Mutating a minibinder against a thioesterase-like domain

The target was a fluoroacetyl-CoA-specific thioesterase-like domain-containing protein.

Target sequence: MSLEIGTKATIDYKVLNKDLAANLQISKDDAFPEVFATARMVALMECSAAKMMLPLLKDGELSVGVEVNIKHLAPTLEGDTAISTATFVGMEGKLFKFEIEVVDSGGVIGNGTHTRAIVSNERLMNGAKKRVEK

Starting minibinder: EEVWVDITVERLEKDPDKVVITIIDPDGIRTSLYIAKDLVEAPASLESPPEIRLGNVRLRIDPETVKREGGRWSARALMSRIR

Modelled complex:
């Protein structure tokens, strides 16, 4: 199964309080601004690409991210809508390659490239456990 | 687990072999997917519920909610996932 080059998927996502960099603390003393977090923009970008791959998945399969190479170009406030558009641009072996752009009400806020693989969920989970059993 | 969503299915005038499926979930998140038409079955009848399958996602259409306007239709659908 394959996608046609140029196939697109979009997600219109309203930025919520939970998506702000200020709320993505690892340590108690982390201090980040109250704007759409880069990590959450990446999650949105991944989801738009993954949505395009859904029709290709067999029972027990999922897609997983392999590479993310992006720039976050502008800040977005809580309550604005971020729109992520992924475009399929070809295969590298078995890997699916995407170009992704994100816009808000003010224009482009990020763009970049992303690659994803199809995996067996069971094999992935078993492999993760075996990796740490030593 | 199952969740009710609003869906719209539209034909693309410039690419008749593809459709756009738009899903709005209960949180209001809108997702649009531009896919090959043969991967999607539109409701043919209001007498039995149709099903759309997108990989591990299933959409069971509520036939009583189907609205058709030209090259598009919309409905409520019960969305479920298979792991």
């Amino acid at each position: 199964m394959s996608l046609e080059i140029g196939t697109k998927a979009t997600i219109d996502y309203k930025v919520l309080n939970k998506d702000l960099a200020a709320n993505l603390q690892i340590s108690k003393d982390d201090a980040f601004p109250e704007v759409f977090a880069t990590a959450r923009m990446v999650a949105l970008m991944e989801c738009s690409a993954a949505k395009m791959m859904l029709p290709l998945l067999k029972d027990g399969e999922l897609s997983v991210g392999v590479e993310v190479n992006i720039k976050h170009l502008a800040p977005t406030l809580e309550g604005d809508t971020a729109i992520s558009t992924a475009t399929f641009v070809g295969m590298e072996g078995k890997l699916f390659k995407f170009e992704i752009e994100v816009v808000d009400s003010g224009g482009v806020i990020g763009n970049g490239t992303h690659t994803r693989a199809i995996v067996s969920n069971e094999r992935l989970m078993n492999g993760a456990k075996k990796r740490v059993e030593k | 687990e199952e969740v009710w969503v609003d869906i719209t299915v539209e034909r693309l005038e410039k690419d008749p072999d593809k459709v756009v499926i738009t899903i709005i979930d209960p949180d209001g998140i809108r997702t649009s997917l531009y896919i090959a038409k043969d991967l999607v079955e539109a409701p043919a009848s209001l007498e039995s519920p149709p099903e759309i399958r997108l990989g591990n996602v299933r959409l069971r259409i509520d036939p009583e909610t189907v609205k058709r306007e030209g090259g598009r239709w919309s409905a409520r659908a019960l969305m479920s996932r298979i792991r």

All structures and effects described here were computed by a prediction model and may not reflect real binding.

The first mutant combined p.Leu39Ser and p.Asn56Asp in the binder's loops. Leu39 had no regular contact with the target, and Asn56 grazed target Leu54 and Leu57. The predicted result was a loss in affinity. Ser39 stayed unengaged, while Asp56 brushed target Leu57, Asp59 and Gly60. A negative charge near Asp59 may have been unwelcome, though the two mutations could not be separated. The starting design remained the parent, the best design so far.

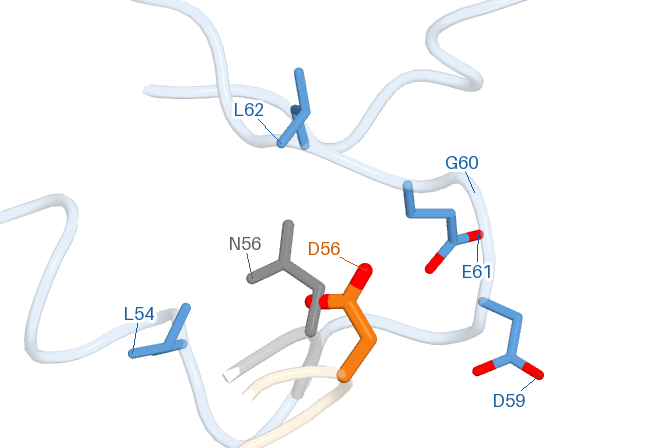
The p.Asn56Asp site, with the old side chain gray, the new one orange, and target Leu54, Asp59, Gly60, Glu61 and Leu62 blue. Each close-up shows one of several predicted models, with close polar atoms joined by dashes; a bond that most other predictions lack is treated as absent in the text.

Next came p.Thr31Arg and p.Ile35Tyr, both in the binder's third strand. Thr31 rested against target Ile11 and Lys51, while Ile35 had no lasting contact. With this pair, the binder was predicted to bind far less tightly, and it could not be placed reliably on the target. A long, positive arginine beside Lys51 could have caused crowding and repulsion, but the bulky tyrosine may have contributed too.

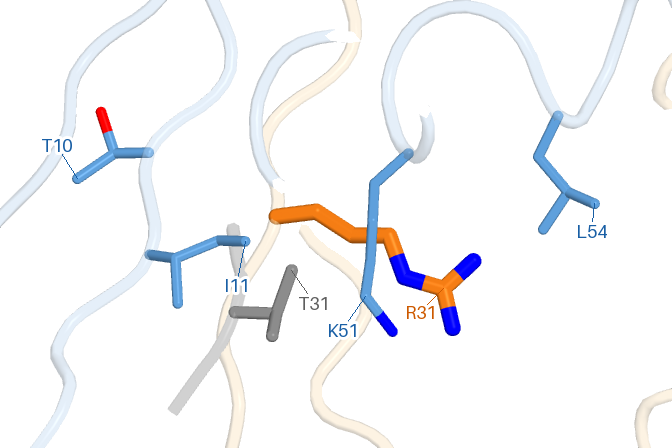
The p.Thr31Arg site with target Thr10, Ile11, Lys51 and Leu54.

The mutation p.Pro43Lys replaced a proline in the fourth strand that made no consistent contact with the target. It increased the binder's predicted affinity. Lys43 did not engage the target either, but binder Asn56 gained a backbone hydrogen bond with target Pro55, binder Val57 settled against that proline, and binder Arg81 hydrogen-bonded to the backbone of target Leu54. Proline fits poorly in most strands, so removing it may have helped indirectly through the fold. This mutant became the parent.

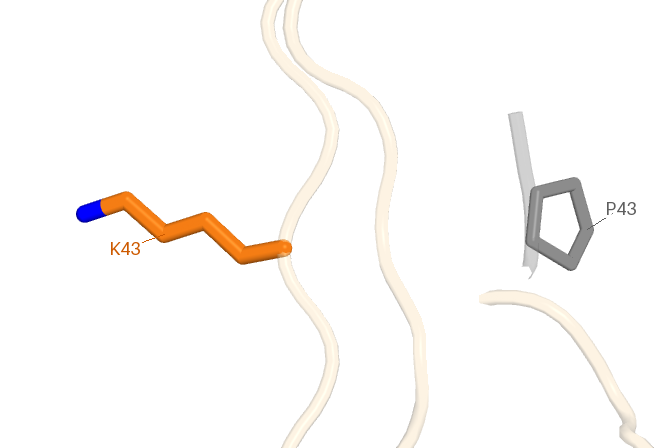
The p.Pro43Lys site, with the old binder laid onto the new pose and no target residue close enough to draw.

Another mutant paired p.Arg30Lys with p.Leu33Gly. In the binder's third strand, Arg30 lay against target Asp12 and hydrogen-bonded with it backbone to backbone, while Leu33 touched target Ala9 and Met52. The model returned a large loss in affinity and no trustworthy pose. Lysine kept the positive charge, whereas glycine removed a hydrophobic side chain and made the strand more flexible. That made p.Leu33Gly the likelier cause, without proving it.

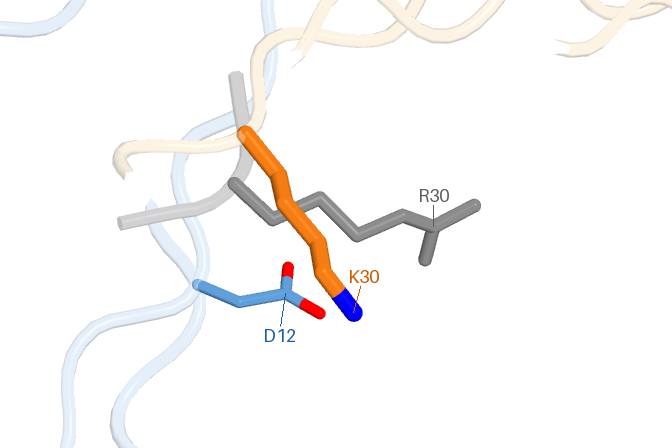
The p.Arg30Lys site with target Asp12.

The mutations p.Arg30Tyr and p.Ser32Gln changed residues whose backbones paired with target Asp12 and Thr10, respectively. With both, the binder was expected to hold the target much more weakly, and its position became uncertain. Either new residue could in principle make the same backbone bonds, so the trouble may have been side-chain fit or the missing positive charge near Asp12.

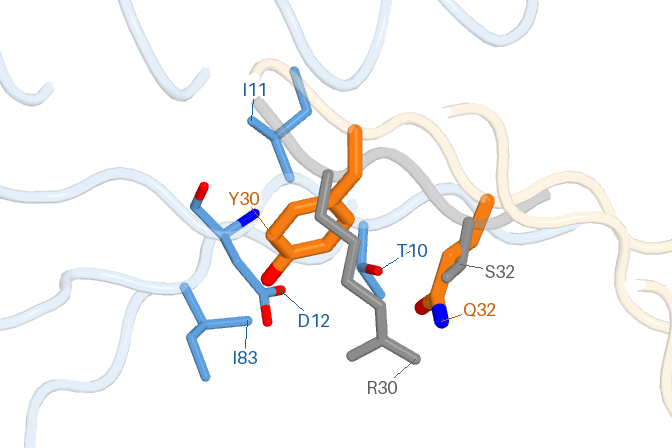
The p.Arg30Tyr and p.Ser32Gln mutant laid onto the parent's pose, with target Thr10, Ile11, Asp12 and Ile83.

In a binder loop, p.Asp38Ser was combined with p.Leu39Met. Asp38 had no regular target contact, and Leu39 by now touched target Met1. The change raised the predicted affinity. Ser38 stayed unengaged, but Met39 nestled against Pro55 and Leu56 in a target helix. Binder Ile35 also reached Pro55, binder Lys18 regained a salt bridge with target Glu4, and binder Asn56 shifted its backbone pairing from Pro55 to target Leu57. Binder Leu54 lost its hold on Pro55. Flexible, nonpolar methionine plausibly suited this hydrophobic patch, although the serine may have helped. Both mutations were carried forward.

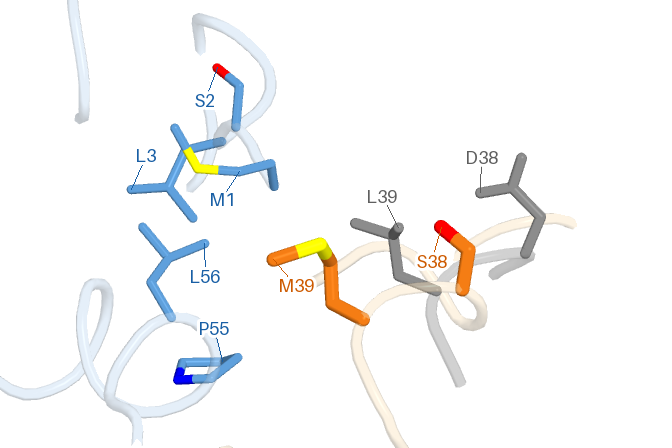
The p.Leu39Met and p.Asp38Ser sites with target Met1, Ser2, Leu3, Pro55 and Leu56.

The following mutant carried p.Ile35Met and p.Pro50Ser. Binder Ile35 sat against target Pro55, while Pro50, in the fifth strand, had no stable contact. The computed outcome was a gain in affinity. Met35 kept the Pro55 contact, and Ser50 made none. Binder Met39 added target Ser2, and binder Leu33 moved from target Met52 to Lys51. An unbranched side chain at 35 may have fitted better, or removing another strand proline may have eased the fold. This mutant became the new parent.

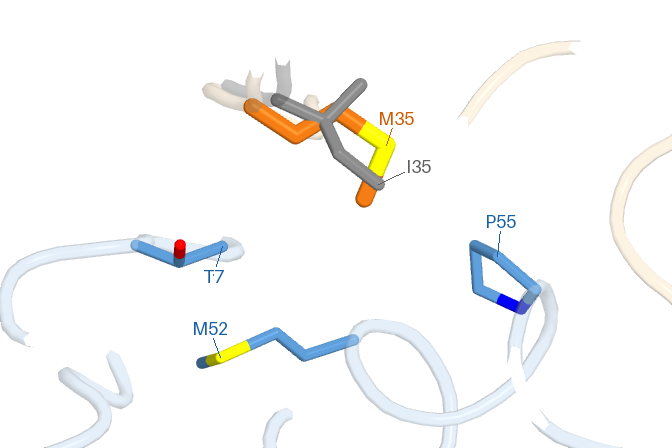
The p.Ile35Met site with target Thr7, Met52 and Pro55.

Then came p.Arg30Phe and p.Tyr34Glu. Binder Arg30 and Tyr34 lay against target Asp12 and Lys8, respectively, each also pairing through its backbone. With these mutations, predicted binding was far weaker, and no dependable pose emerged. Glutamate might have complemented Lys8 in charge, but it gave up the ring that lay along that lysine, and phenylalanine offered Asp12 no polar partner. Either could have unsettled the paired strands.

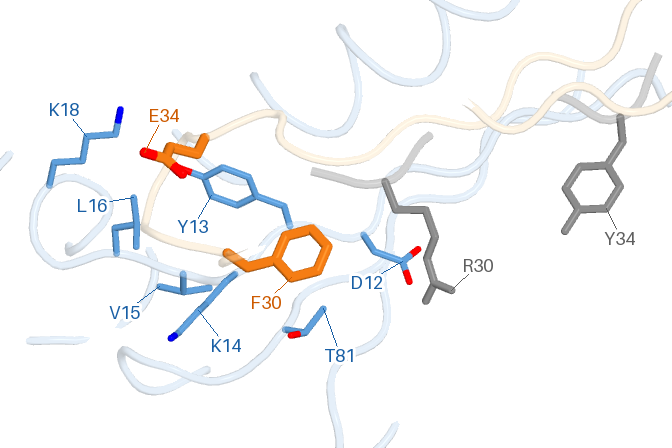
The p.Arg30Phe and p.Tyr34Glu mutant laid onto the parent's pose, with target Asp12, Tyr13, Lys14, Val15, Leu16, Lys18 and Thr81.

The mutation p.Leu33Ala was tried with p.Arg81His. Binder Leu33 touched target Ala9 and Lys51, while Arg81, in the eighth strand, skimmed target Leu54, Leu57 and Leu62. The pair sharply decreased the modelled affinity. Ala33 reached only Ala9, and His81 had no persistent contact. Binder Asn56 also let go of target Leu57, and Met39 of target Ser2. As with the earlier glycine, a small residue at 33 probably left space unfilled, though neither was tested alone.

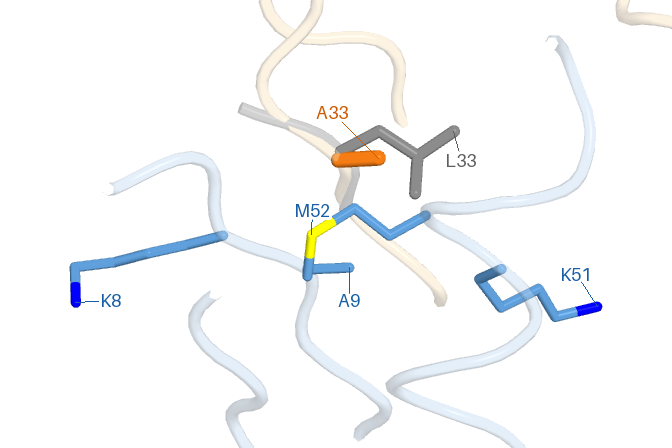
The p.Leu33Ala site with target Lys8, Ala9, Lys51 and Met52.

The mutation p.Ile29Leu altered a third-strand residue that leaned on target Tyr13. The prediction was a loss in affinity. Leu29 kept Tyr13 and even added target Ile11, while binder Met39 lost target Ser2, so the local contacts did not explain the result. Isoleucine branches next to the backbone and favors strands more than leucine does, which may have mattered here.

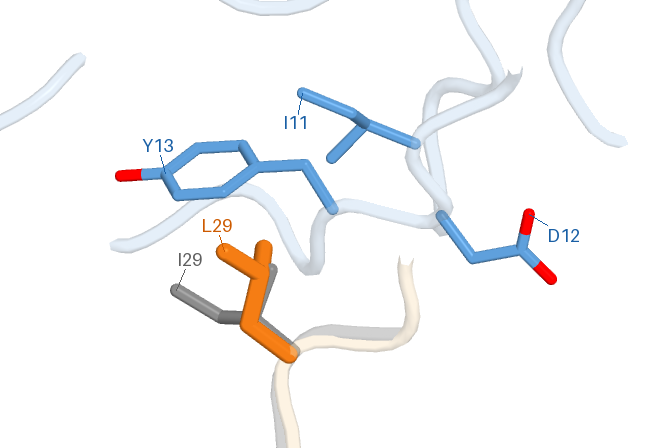
The p.Ile29Leu site with target Ile11, Asp12 and Tyr13.

In the binder's sixth strand, p.Val57Asn replaced a valine resting on target Leu54. With this mutation, the binder was predicted to bind less tightly. Asn57 only grazed that leucine, neighboring Asn56 lost its backbone bond and packing with target Leu57, and Met39 slipped off target Ser2. A polar amide was probably a poor match for the leucine and a weaker support for the adjoining loop.

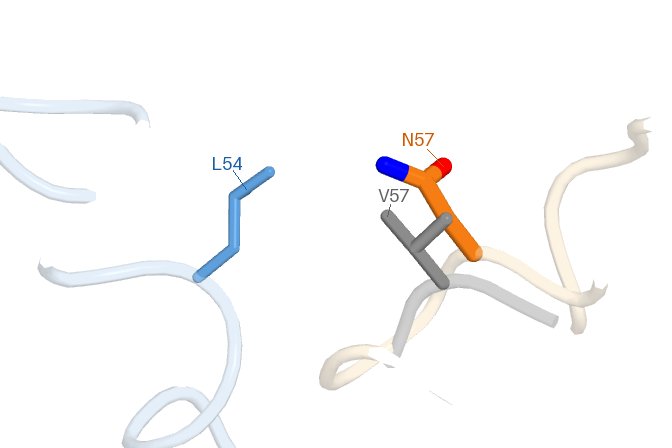
The p.Val57Asn site with target Leu54.

The mutation p.Asp6Glu lengthened a first-strand residue with no regular target contact. It left the predicted affinity about the same. Glu6 remained unengaged, as suited a conservative swap away from the interface. A salt bridge appeared between binder Arg53 and target Asp59 without evident benefit, and the parent was kept.

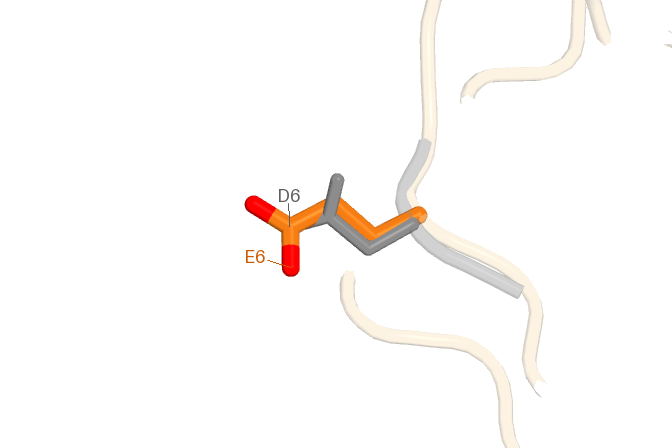
The p.Asp6Glu site, with no target residue close enough to draw.

Another mutant joined p.Ile29Val and p.Thr31Pro, at binder residues touching target Tyr13 and Lys51, respectively. The model gave a large loss in affinity and could not settle on a pose. Proline lacks a backbone amide hydrogen and likely distorted the strand that paired with the target. The shorter valine may also have covered Tyr13 less well.

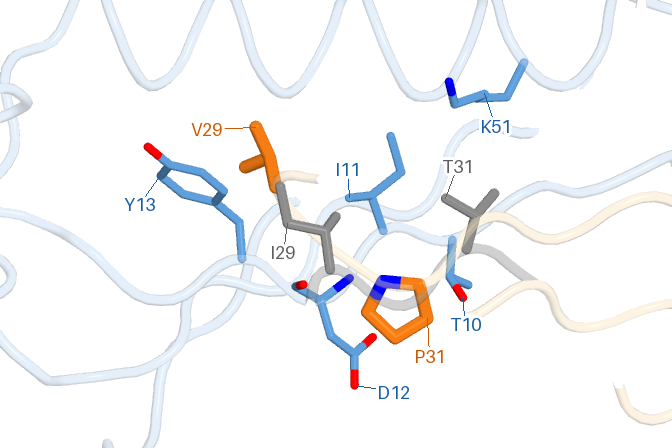
The p.Thr31Pro and p.Ile29Val mutant laid onto the parent's pose, with target Thr10, Ile11, Asp12, Tyr13 and Lys51.

Next, p.Ile29Arg accompanied p.Arg81Trp. Binder Ile29 lay on target Tyr13, and Arg81 lightly touched target Leu54, Leu57 and Leu62. With these, the binder was expected to bind much less tightly. Arg29 still met Tyr13 but brought a positive charge close to the target's Lys18. Trp81 only brushed target Leu54, and binder Asn56 lost its grip on target Leu57 and Lys58. Repulsion may have contributed, and since both replacements of Arg81 coincided with Asn56 loosening, that arginine may have supported the loop.

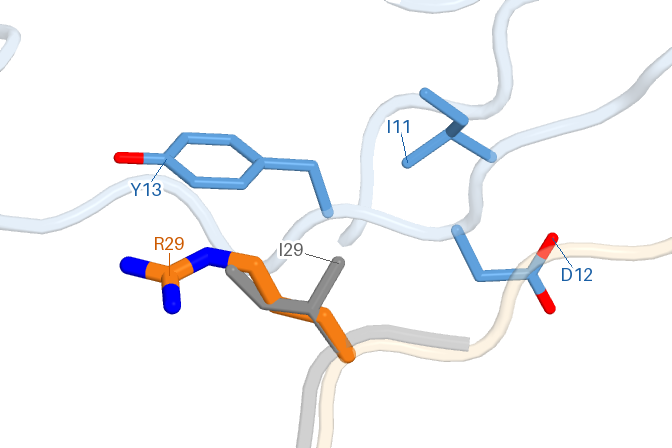
The p.Ile29Arg site with target Ile11, Asp12 and Tyr13.

The mutations p.Leu54Phe and p.Ile82Val changed marginal contacts. Binder Leu54, in the fifth strand, grazed target Leu54 and Pro55, while Ile82, in a loop, grazed target Asp59. Together they greatly lowered the computed affinity. Phe54 packed against Pro55, Val82 made no lasting contact, and binder Met39 lost target Ser2. These small shifts did not account for so large a drop, though the bigger ring may have strained the binder's own packing.

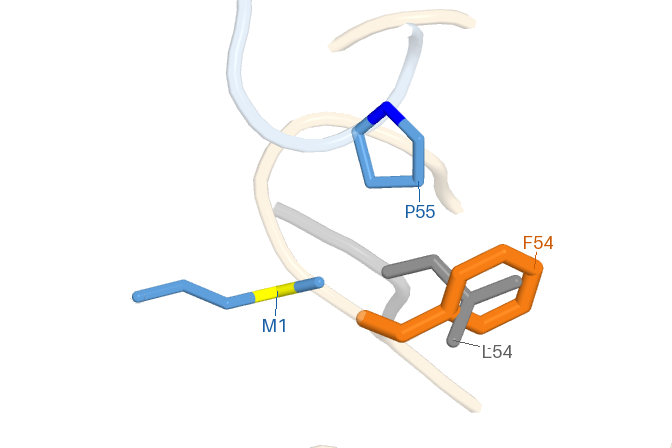
The p.Leu54Phe site with target Met1 and Pro55, the old binder laid onto the new pose.

The mutation p.Lys18Leu was combined with p.Arg30Tyr. Binder Lys18, in the second strand, formed a salt bridge with target Glu4, and Arg30 paired with target Asp12. The predicted result was a large loss in affinity. Leu18 lost touch with the target, while Tyr30 kept both the backbone bonding and the packing with Asp12. The salt bridge from binder Arg53 to target Asp59 reappeared. Removing positive charges beside these acidic residues, Glu4 and Asp12, probably hurt, but neither mutation could be blamed alone.

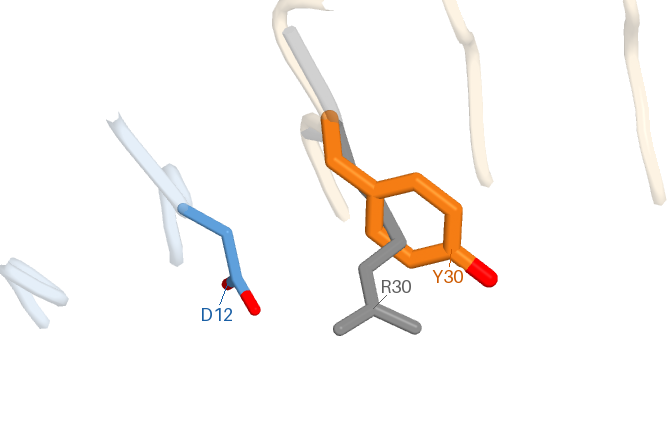
The p.Arg30Tyr site with target Asp12.

The best design overall carried p.Ile35Met, p.Asp38Ser, p.Leu39Met, p.Pro43Lys and p.Pro50Ser. It was predicted to bind far better than the starting design, with a confidently modelled interface.

Final minibinder: EEVWVDITVERLEKDPDKVVITIIDPDGIRTSLYMAKSMVEAKASLESPSEIRLGNVRLRIDPETVKREGGRWSARALMSRIR

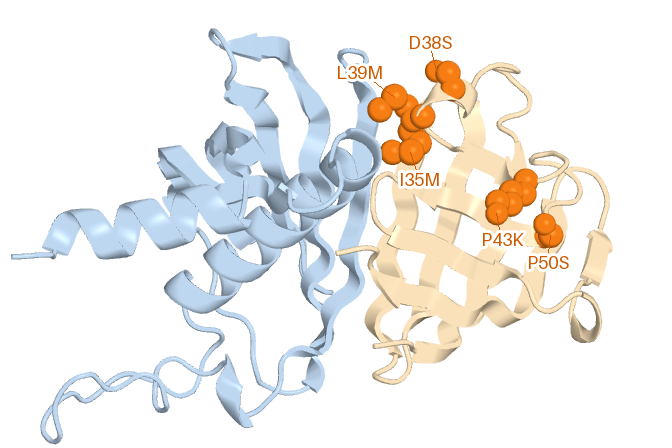
The whole final complex, with the target pale blue, the binder pale orange and the side chains that differ from the start as orange spheres.

For this target, the predictions favored an intact binder strand pairing through Arg30, Ser32 and Tyr34 with target Asp12, Thr10 and Lys8. Along it, they preferred isoleucine at 29 against target Tyr13, compact threonine at 31 near target Lys51, and a full-sized hydrophobic residue at 33 against Ala9 and Lys51. Every mutant that replaced Arg30 fared much worse, though each carried a second mutation.

Beyond that strand, the predictions favored methionines at binder positions 35 and 39 around target Pro55, nonpolar Val57 against target Leu54, and neutral Asn56 hydrogen-bonding to the backbone of the target loop from Leu57 to Glu61. The best design also kept Lys18 facing target Glu4, retained Arg81 and shed the strand prolines at 43 and 50. The results argued against proline or glycine in the pairing strand, like charges near target Lys18, Lys51 or Asp59, and a polar residue at binder position 57. Extra contacts alone did not ensure better predicted binding.